# Reading a minibinder interface on a phosphohistidine phosphatase

An aspartate on a helix of the target, with glutamates close by, marks this binding site, which also includes leucines and an arginine. The target is a phosphohistidine phosphatase from unclassified Gammaproteobacteria, possibly one domain of it, and the binder has 89 residues. Nothing here is measured: every structure and every effect on binding comes from a model.

Target sequence: MCKDERDLIIVRHAQAEPIAYSGLDFDRTLTGLGEEHAILMARRVMSYDLKIDRFLCSPAIRTKMTALAFSREIGFQENEILYLDELYEGTFQDYLNVLSTLAKNATIIIGHNPAVQDLGNWLCGRHFQDFPPSGMMHLRSSLNQIGNISESDGILLRFEYPEIFKS

Starting binder: SDEELIEELAEEVIELIEEFEVDPEDAFDPEFLKNFFEEALEELEKLGFDTENKIIKRSAFFTALRKYFGDRLTKEQWKRLKEIIKAFL

Co-folded model of the target and the binder:
């Protein structure tokens, strides 16, 4: 039986160092805590019981490092992660265009604020004030047309971030 | 065709790189760069991506350029390269 629901997991990269040795924002790496948080949140995705079939990522080092931690924990092939320059310094509209074109049945997209926060809020019809590093929104839509993503189309199933799991 | 696009793109990128005053001992050969672009597209096609899609082509070409240049370019130089690739697609 054909299921027309789509799952989208929106992730903000984990905590990053404030500067890179190169001086370039693109090259900023994750902190040690950021690496721990990326692994923690990747394990949360395992509990969602989804077969991830599309993994989209900004090519910045901090987003790439976050993506690699996710792919390793969930068993997604690293060479199938699609790095899209449109997601680096991209607007909310750039992210939406990428999703309209490339999303599949269960898509992870890893990027940067404010775009990931704006995207999540727009899709679920909410106005969350913060989308922390390693924050993760899981949205589900019953629409079956990839090119027709509309405002408030997503049902917010969960919004998780590392702070939730502190003692 | 993709071959013609890649050939024109490689020539345009080389012309722009010559303006960047990068280390002249780096060998920037349009044929070598063309091969980089072709390999990146072939890899995505092998994985089942639709390489006729403009976003997929840009991903392949940017990936190739980032592999090749690494941290040798400034933010402004990268913006100019992005503009060239977007103009060709």
């Amino acid at each position: 039986m054909c299921k027309d629901e789509r799952d989208l997991i929106i992730v903000r990269h984990a905590q990053a160092e404030p500067i890179a040795y190169s001086g370039l924002d693109f090259d900023r790496t994750l902190t040690g805590l950021g690496e721990e948080h990326a692994i923690l949140m990747a394990r949360r995705v395992m509990s969602y019981d989804l077969k991830i079939d599309r993994f989209l990522c900004s090519p910045a080092i901090r987003t790439k490092m976050t993506a690699l931690a996710f792919s390793r924990e969930i068993g997604f092939q690293e060479n199938e992660i699609l790095y899209l320059d449109e997601l680096y310094e991209g607007t909310f509209q750039d992210y939406l265009n990428v999703l309209s074109t490339l999303a599949k049945n269960a898509t992870i997209i890893i990027g940067h604020n404010p775009a990931v926060q704006d995207l999540g809020n727009w899709l679920c019809g909410r106005h969350f004030q913060d989308f922390p590093p390693s924050g993760m929104m899981h949205l589900r839509s019953s629409l079956n047309q990839i090119g027709n993503i509309s405002e408030s189309d997503g049902i917010l199933l969960r919004f998780e971030y590392p702070e939730i799991f502190k003692s | 065709s993709d071959e013609e696009l890649i050939e024109e793109l490689a020539e345009e990128v080389i012309e722009l790189i010559e303006e960047f005053e990068v280390d002249p001992e780096d060998a920037f050969d349009p044929e070598f760069l063309k091969n980089f672009f072709e390999e990146a597209l072939e890899e995505l096609e092998k994985l089942g991506f639709d390489t006729e899609n403009k976003i997929i082509k840009r991903s392949a070409f940017f990936t190739a350029l980032r592999k090749y240049f690494g941290d040798r370019l400034t933010k402004e130089q990268w913006k100019r390269l992005k503009e060239i690739i977007k103009a060709f697609l």

Each step makes replacements in the binder and is compared with the incumbent, the best design so far. When replacements come together, the outcome belongs to the pair.

## Helix 3 and its surroundings

Problem: Would F to M at position 62 hurt how the binder sticks to the target?

Solution: No, it is predicted to help, and this becomes the incumbent. Both side chains rest on target D85 from helix 3. Binder I55 now reaches target E86, while binder S59 meets target L84 and moves its backbone hydrogen bond from target Y83 to D85. Binder L44 leaves target L82. Flexible methionine may let the helix settle better.

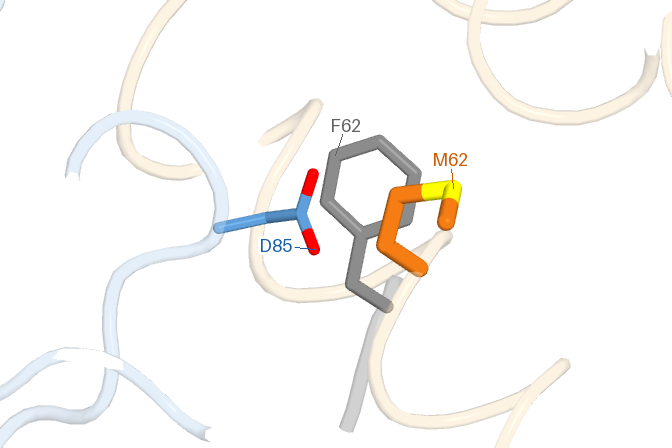
F to M at position 62 beside target D85, with the old side chain gray, the new one orange and target residues blue. The close-ups each come from a single predicted structure, whose polar contacts are dashed; the text follows the consensus of the predictions, so the two can differ.

Problem: Should I prioritize F to M at position 49 with M to F at position 62?

Solution: No, predicted binding falls sharply. Loop residue 49 keeps target L82 but loses R54. The restored F62 touches target D85 and E86, displacing, perhaps, binder I55 from E86. This pair also undoes the previous gain.

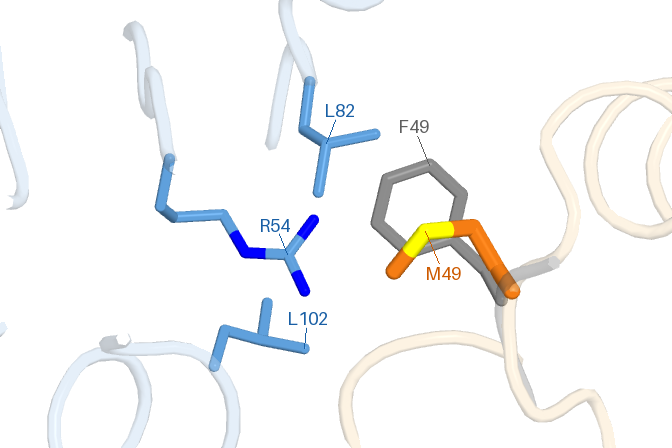
F to M at position 49, with target R54, L82 and L102.

Problem: Would N to H at position 53 with D to W at position 71 mature affinity?

Solution: No, modelled affinity erodes. Both loop residues go from grazing the target to resting on it, H53 on target T101 and W71 on F26 and D27. However, binder I55 and S59 lose their hold on target L84 to E86, suggesting that peripheral bulk unseats helix 3.

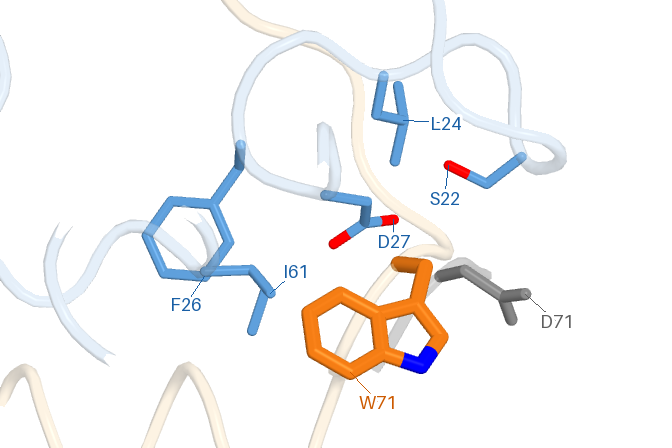
D to W at position 71, with target S22, L24, F26, D27 and I61.

Problem: Would M to N at position 62 with W to I at position 78 hurt binding?

Solution: Yes, it is predicted to hurt badly. N62 trades packing on target D85 for a hydrogen bond, and position 78, in helix 4, loses its faint touch on target L24. Binder I55 slips off target E86 and V98. The hydrogen bond apparently cannot repay the lost packing.

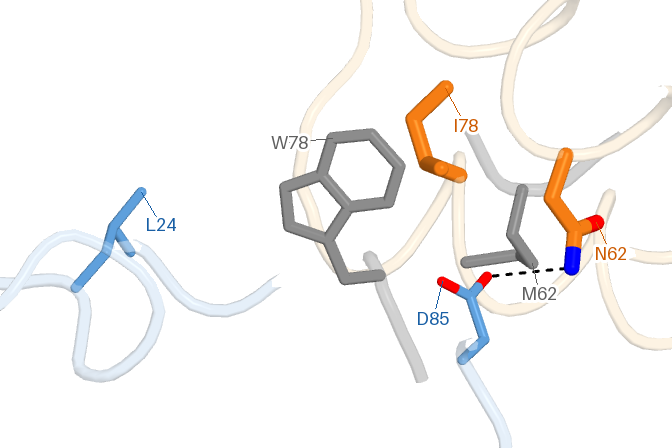
M to N at position 62 and W to I at position 78, with target L24 and D85.

Problem: Is F to A at position 49 with D to F at position 71 worth prioritizing?

Solution: No, expected binding drops steeply, and no reliable bound arrangement emerges. Alanine is probably too short to cover target R54 and L82 as F49 does, while F71 puts a greasy ring near the polar target S22 and D27.

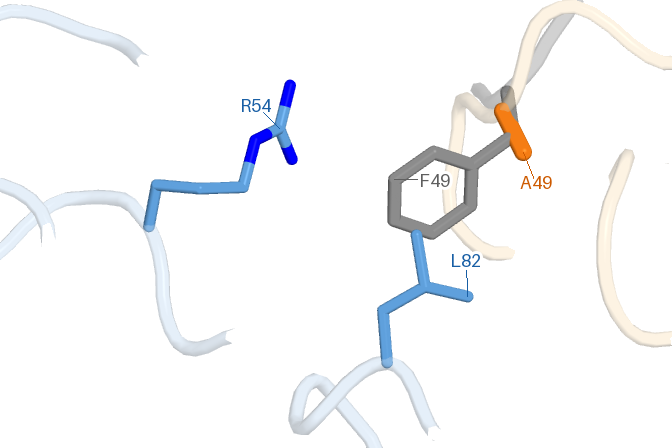
F to A at position 49, overlaid on the earlier pose, with target R54 and L82.

## Helices 3 and 4 and the loop at position 53

Problem: Would K to R at positions 82 and 86 count as affinity maturation?

Solution: Yes, predicted affinity rises, giving a new incumbent. In helix 4, R82 gives up lysine's backbone hydrogen bonds to target D85 and Y88, keeps the D85 salt bridge and adds E89. Position 86, previously unengaged, bridges target D85 and E86, although binder R66 lets go of D85. Arginine's broad charged head likely suits these clustered carboxylates.

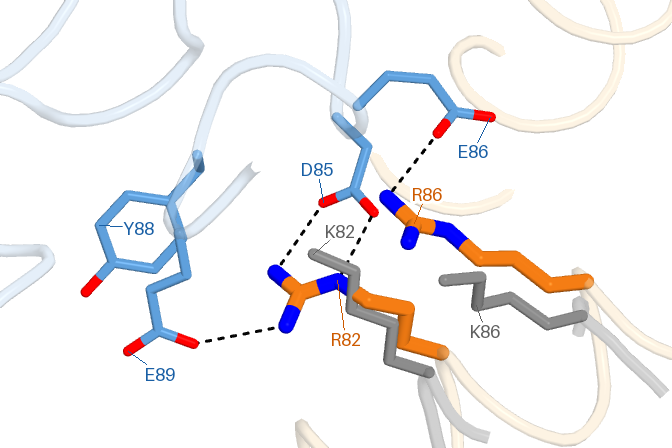
K to R at positions 82 and 86, with target D85, E86, Y88 and E89.

Problem: Would I to V at position 55 with I to D at position 56 hurt binding?

Solution: Yes, severely in the model, which cannot place the binder with confidence. In helix 3, I55 lies against target E86, N97 and V98, and I56 against L102. Valine shortens the reach, and aspartate would plausibly bury a charge against leucine.

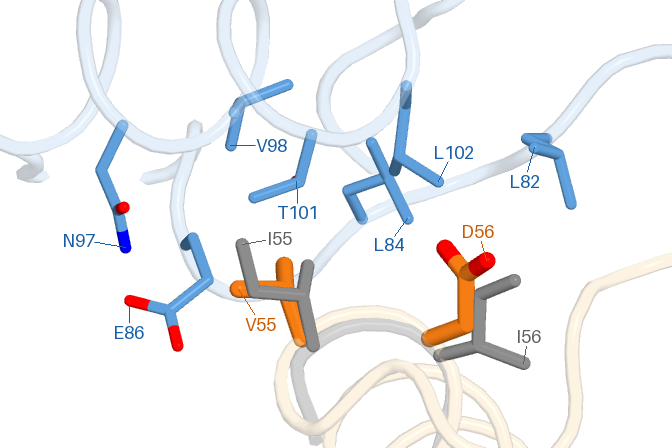
I to V at position 55 and I to D at position 56, overlaid on the earlier pose, with target L82, L84, E86, N97, V98, T101 and L102.

Problem: Should I prioritize N to S at position 53 with I to L at position 85?

Solution: No, computed binding falls. Position 53 still only brushes target T101, and position 85, in helix 4, stays out of contact. Elsewhere, binder I55 shifts from target E86 to T101, and binder S59 and R86 lose their bonds to target D85. The replaced residues' own contacts do not explain this.

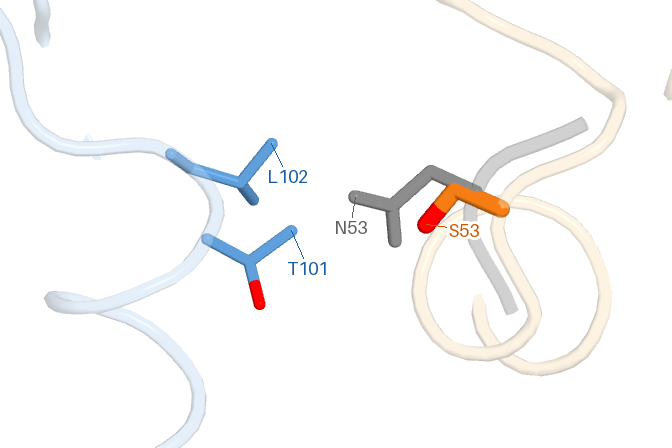
N to S at position 53, with target T101 and L102.

Problem: Is R to W at position 66 an affinity-maturing change?

Solution: No, predicted affinity erodes heavily, and the pose becomes uncertain. R66, in helix 3, lies against target F26. Tryptophan might seem a natural partner for that ring, but the spot may need a long, flexible side chain with positive charge near target D85.

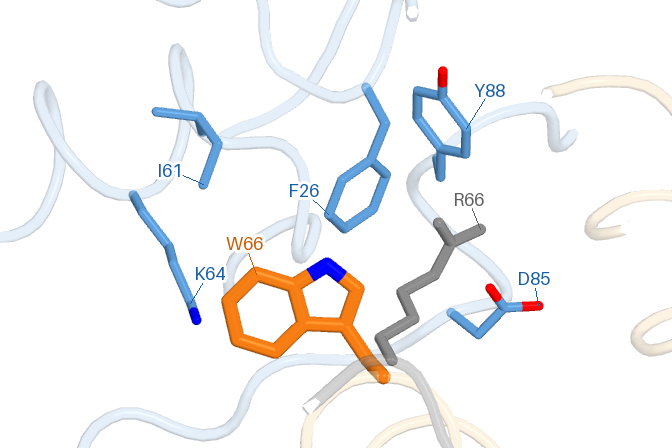
R to W at position 66, with target F26, I61, K64, D85 and Y88.

Problem: Would N to S at position 53 with I to Y at position 55 hurt binding?

Solution: Yes, a large loss is predicted. S53 leaves the target, and Y55 meets target Y83 instead of E86, N97 and V98. Binder S59 loses target L84 and D85. The ring probably fits poorly where isoleucine sits.

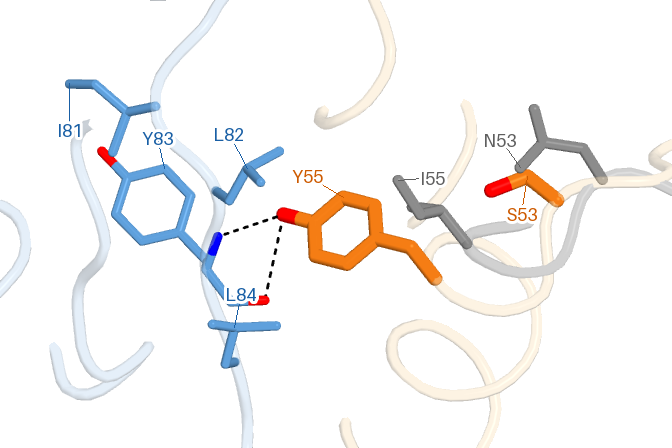
I to Y at position 55 and N to S at position 53, with the old binder overlaid on the new pose beside target I81, L82, Y83 and L84.

## The target's strands and its L24 loop

Problem: Should I prioritize F to E at position 49 with K to R at position 79?

Solution: Yes, predicted binding rises, and the pair joins the incumbent. E49 keeps the packing on target L82 and adds a salt bridge to R54, on a target strand. Position 79, in helix 4, has no lasting contact either way, so the new charge pair is the likelier, though unproven, cause.

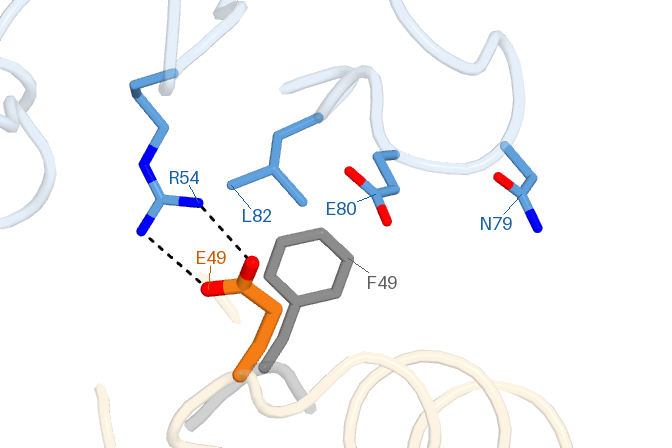
F to E at position 49, with target R54, N79, E80 and L82.

Problem: Would R to I at position 66 with L to M at position 73 mature affinity?

Solution: No, modelled affinity falls steeply, with no dependable pose. R66 rests on target F26, whereas loop residue L73 only skims L24. Isoleucine, like tryptophan, lacks arginine's charge and flexibility, which may be the problem.

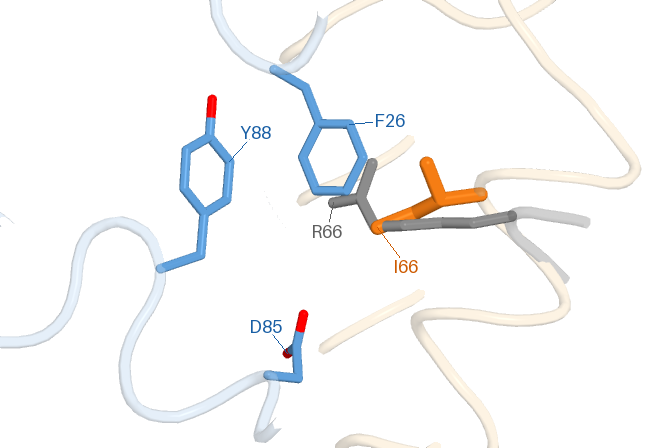
R to I at position 66, overlaid on the earlier pose, with target F26, D85 and Y88.

Problem: Would L to R at position 44 with E to F at position 49 hurt binding?

Solution: Yes, it is expected to hurt greatly. R44, in helix 2, leans more firmly on target L82, and F49 retains L82, but the salt bridge to target R54 disappears. Binder I55 and S59 also lose target E86 and D85, respectively. Extra packing on L82 seems poor compensation.

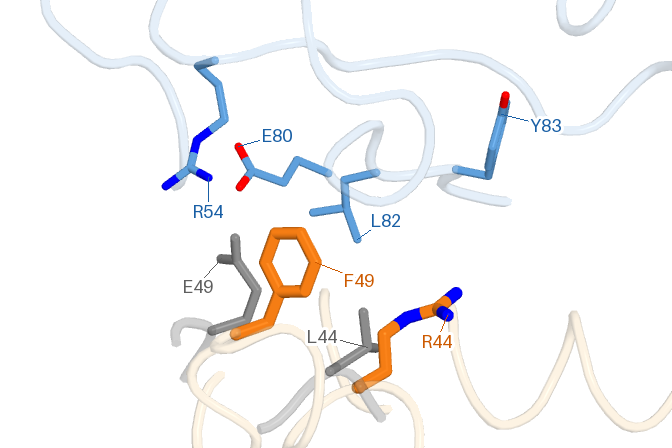
E to F at position 49 and L to R at position 44, with target R54, E80, L82 and Y83.

## The acidic patch and the binder's loops

Problem: Does A to V at position 64 with K to Q at position 75 deserve priority?

Solution: Yes, computed binding rises, making this the incumbent. In helix 4, K75 only grazes target L24 and E89, whereas Q75 hydrogen bonds to E89. Binder R79 now forms a salt bridge there too, perhaps because a competing positive charge is gone. Position 64, in helix 3, stays off the target.

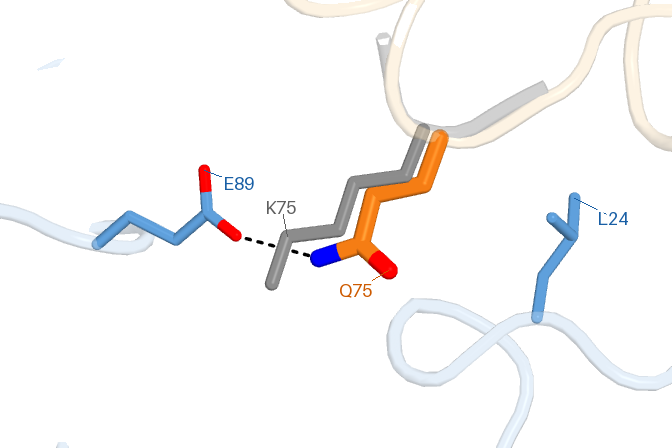
K to Q at position 75, with target L24 and E89.

Problem: Would N to L at position 53 with L to N at position 73 be affinity-maturing?

Solution: No, predicted affinity drops sharply, and the binder finds no convincing placement. N53 only brushes target T101 and L102, and L73 brushes L24. Such light contacts explain little; the binder's loop shapes may be disturbed.

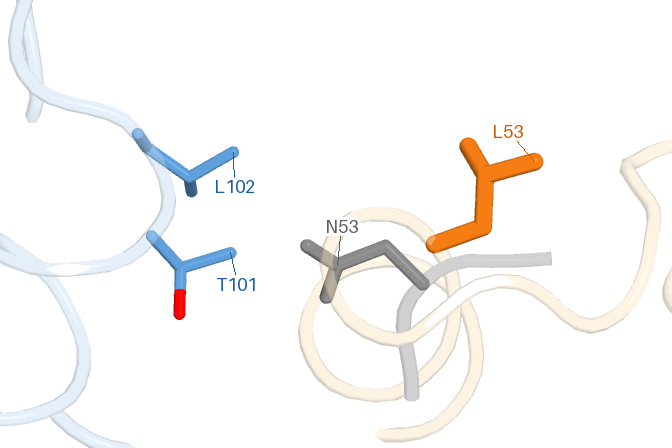
N to L at position 53, with target T101 and L102.

Problem: Would R to T at position 79 with R to M at position 86 hurt binding?

Solution: Yes, the predicted damage is large. T79 hardly reaches target E89, and M86 merely rests on D85, so the arginines' salt bridges to D85, E86 and E89 vanish. Binder E49 also loses target R54 and L82. Neutral side chains appear to suit this acidic patch poorly at these positions.

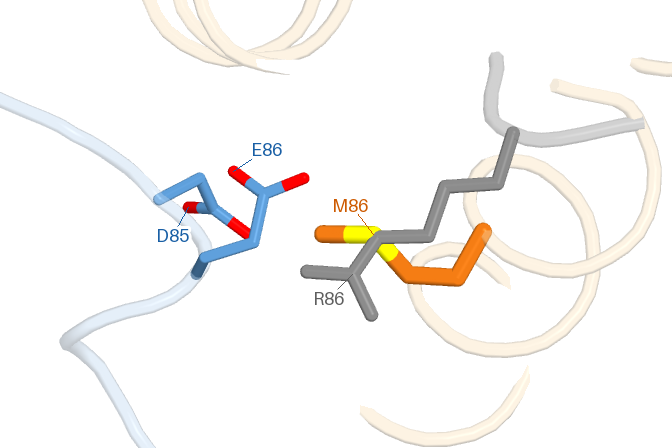
R to M at position 86, with target D85 and E86.

Problem: Should I prioritize R to H at position 58 with D to F at position 71?

Solution: No, modelled binding falls a long way. In helix 3, the shorter, mostly neutral H58 exchanges a salt bridge with target E86 for packing on D85. F71 loosens the contact with target S22. Binder R66 gains a bridge to target D85 as R86 loses its own. Weaker charge pairing is a plausible cause.

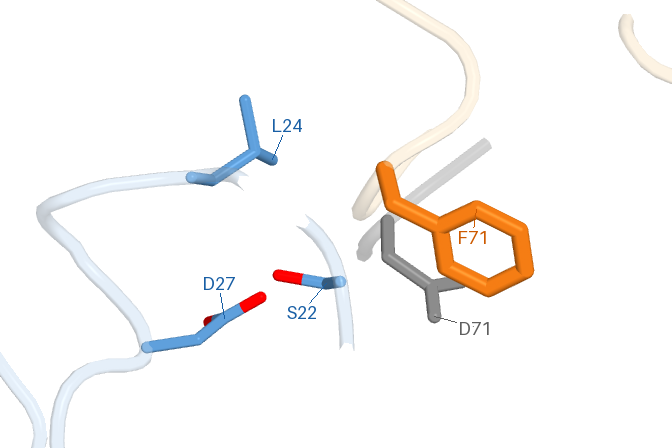
D to F at position 71, with target S22, L24 and D27.

## The whole interface

The best design carries E49, M62, V64, Q75, R79, R82 and R86. It is predicted to bind far better than the start, with a confidently modelled interface.

Final binder: SDEELIEELAEEVIELIEEFEVDPEDAFDPEFLKNFFEEALEELEKLGEDTENKIIKRSAFMTVLRKYFGDRLTQEQWRRLREIIRAFL

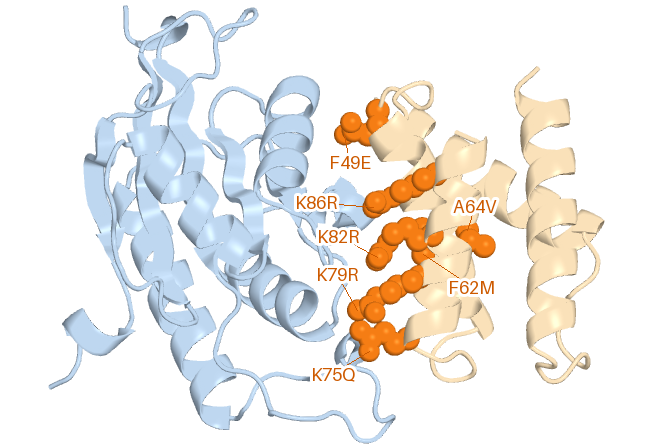
The final complex, with the target pale blue, the binder pale orange and side chains that differ from the start as orange spheres.

The predictions favor arginines at binder positions 58, 79, 82 and 86 facing target D85, E86 and E89, with glutamine at 75 hydrogen bonding to E89. They favor the opposite charge at 49, where glutamate pairs with target R54 while covering L82.

Helix 3 supplies the close fit: binder I55 on target E86 and V98, I56 on L102, S59 on L84 and the D85 backbone, flexible M62 on D85, and R66 on F26.

The clearest single change to avoid is tryptophan at 66. Paired replacements, with less certainty, also argue against aromatic rings at 55 and 71, charge at 56, replacing N53, and removing the arginines. Above all, the predictions disfavor new contacts that come at the cost of helix 3's seating against target L84 to E86.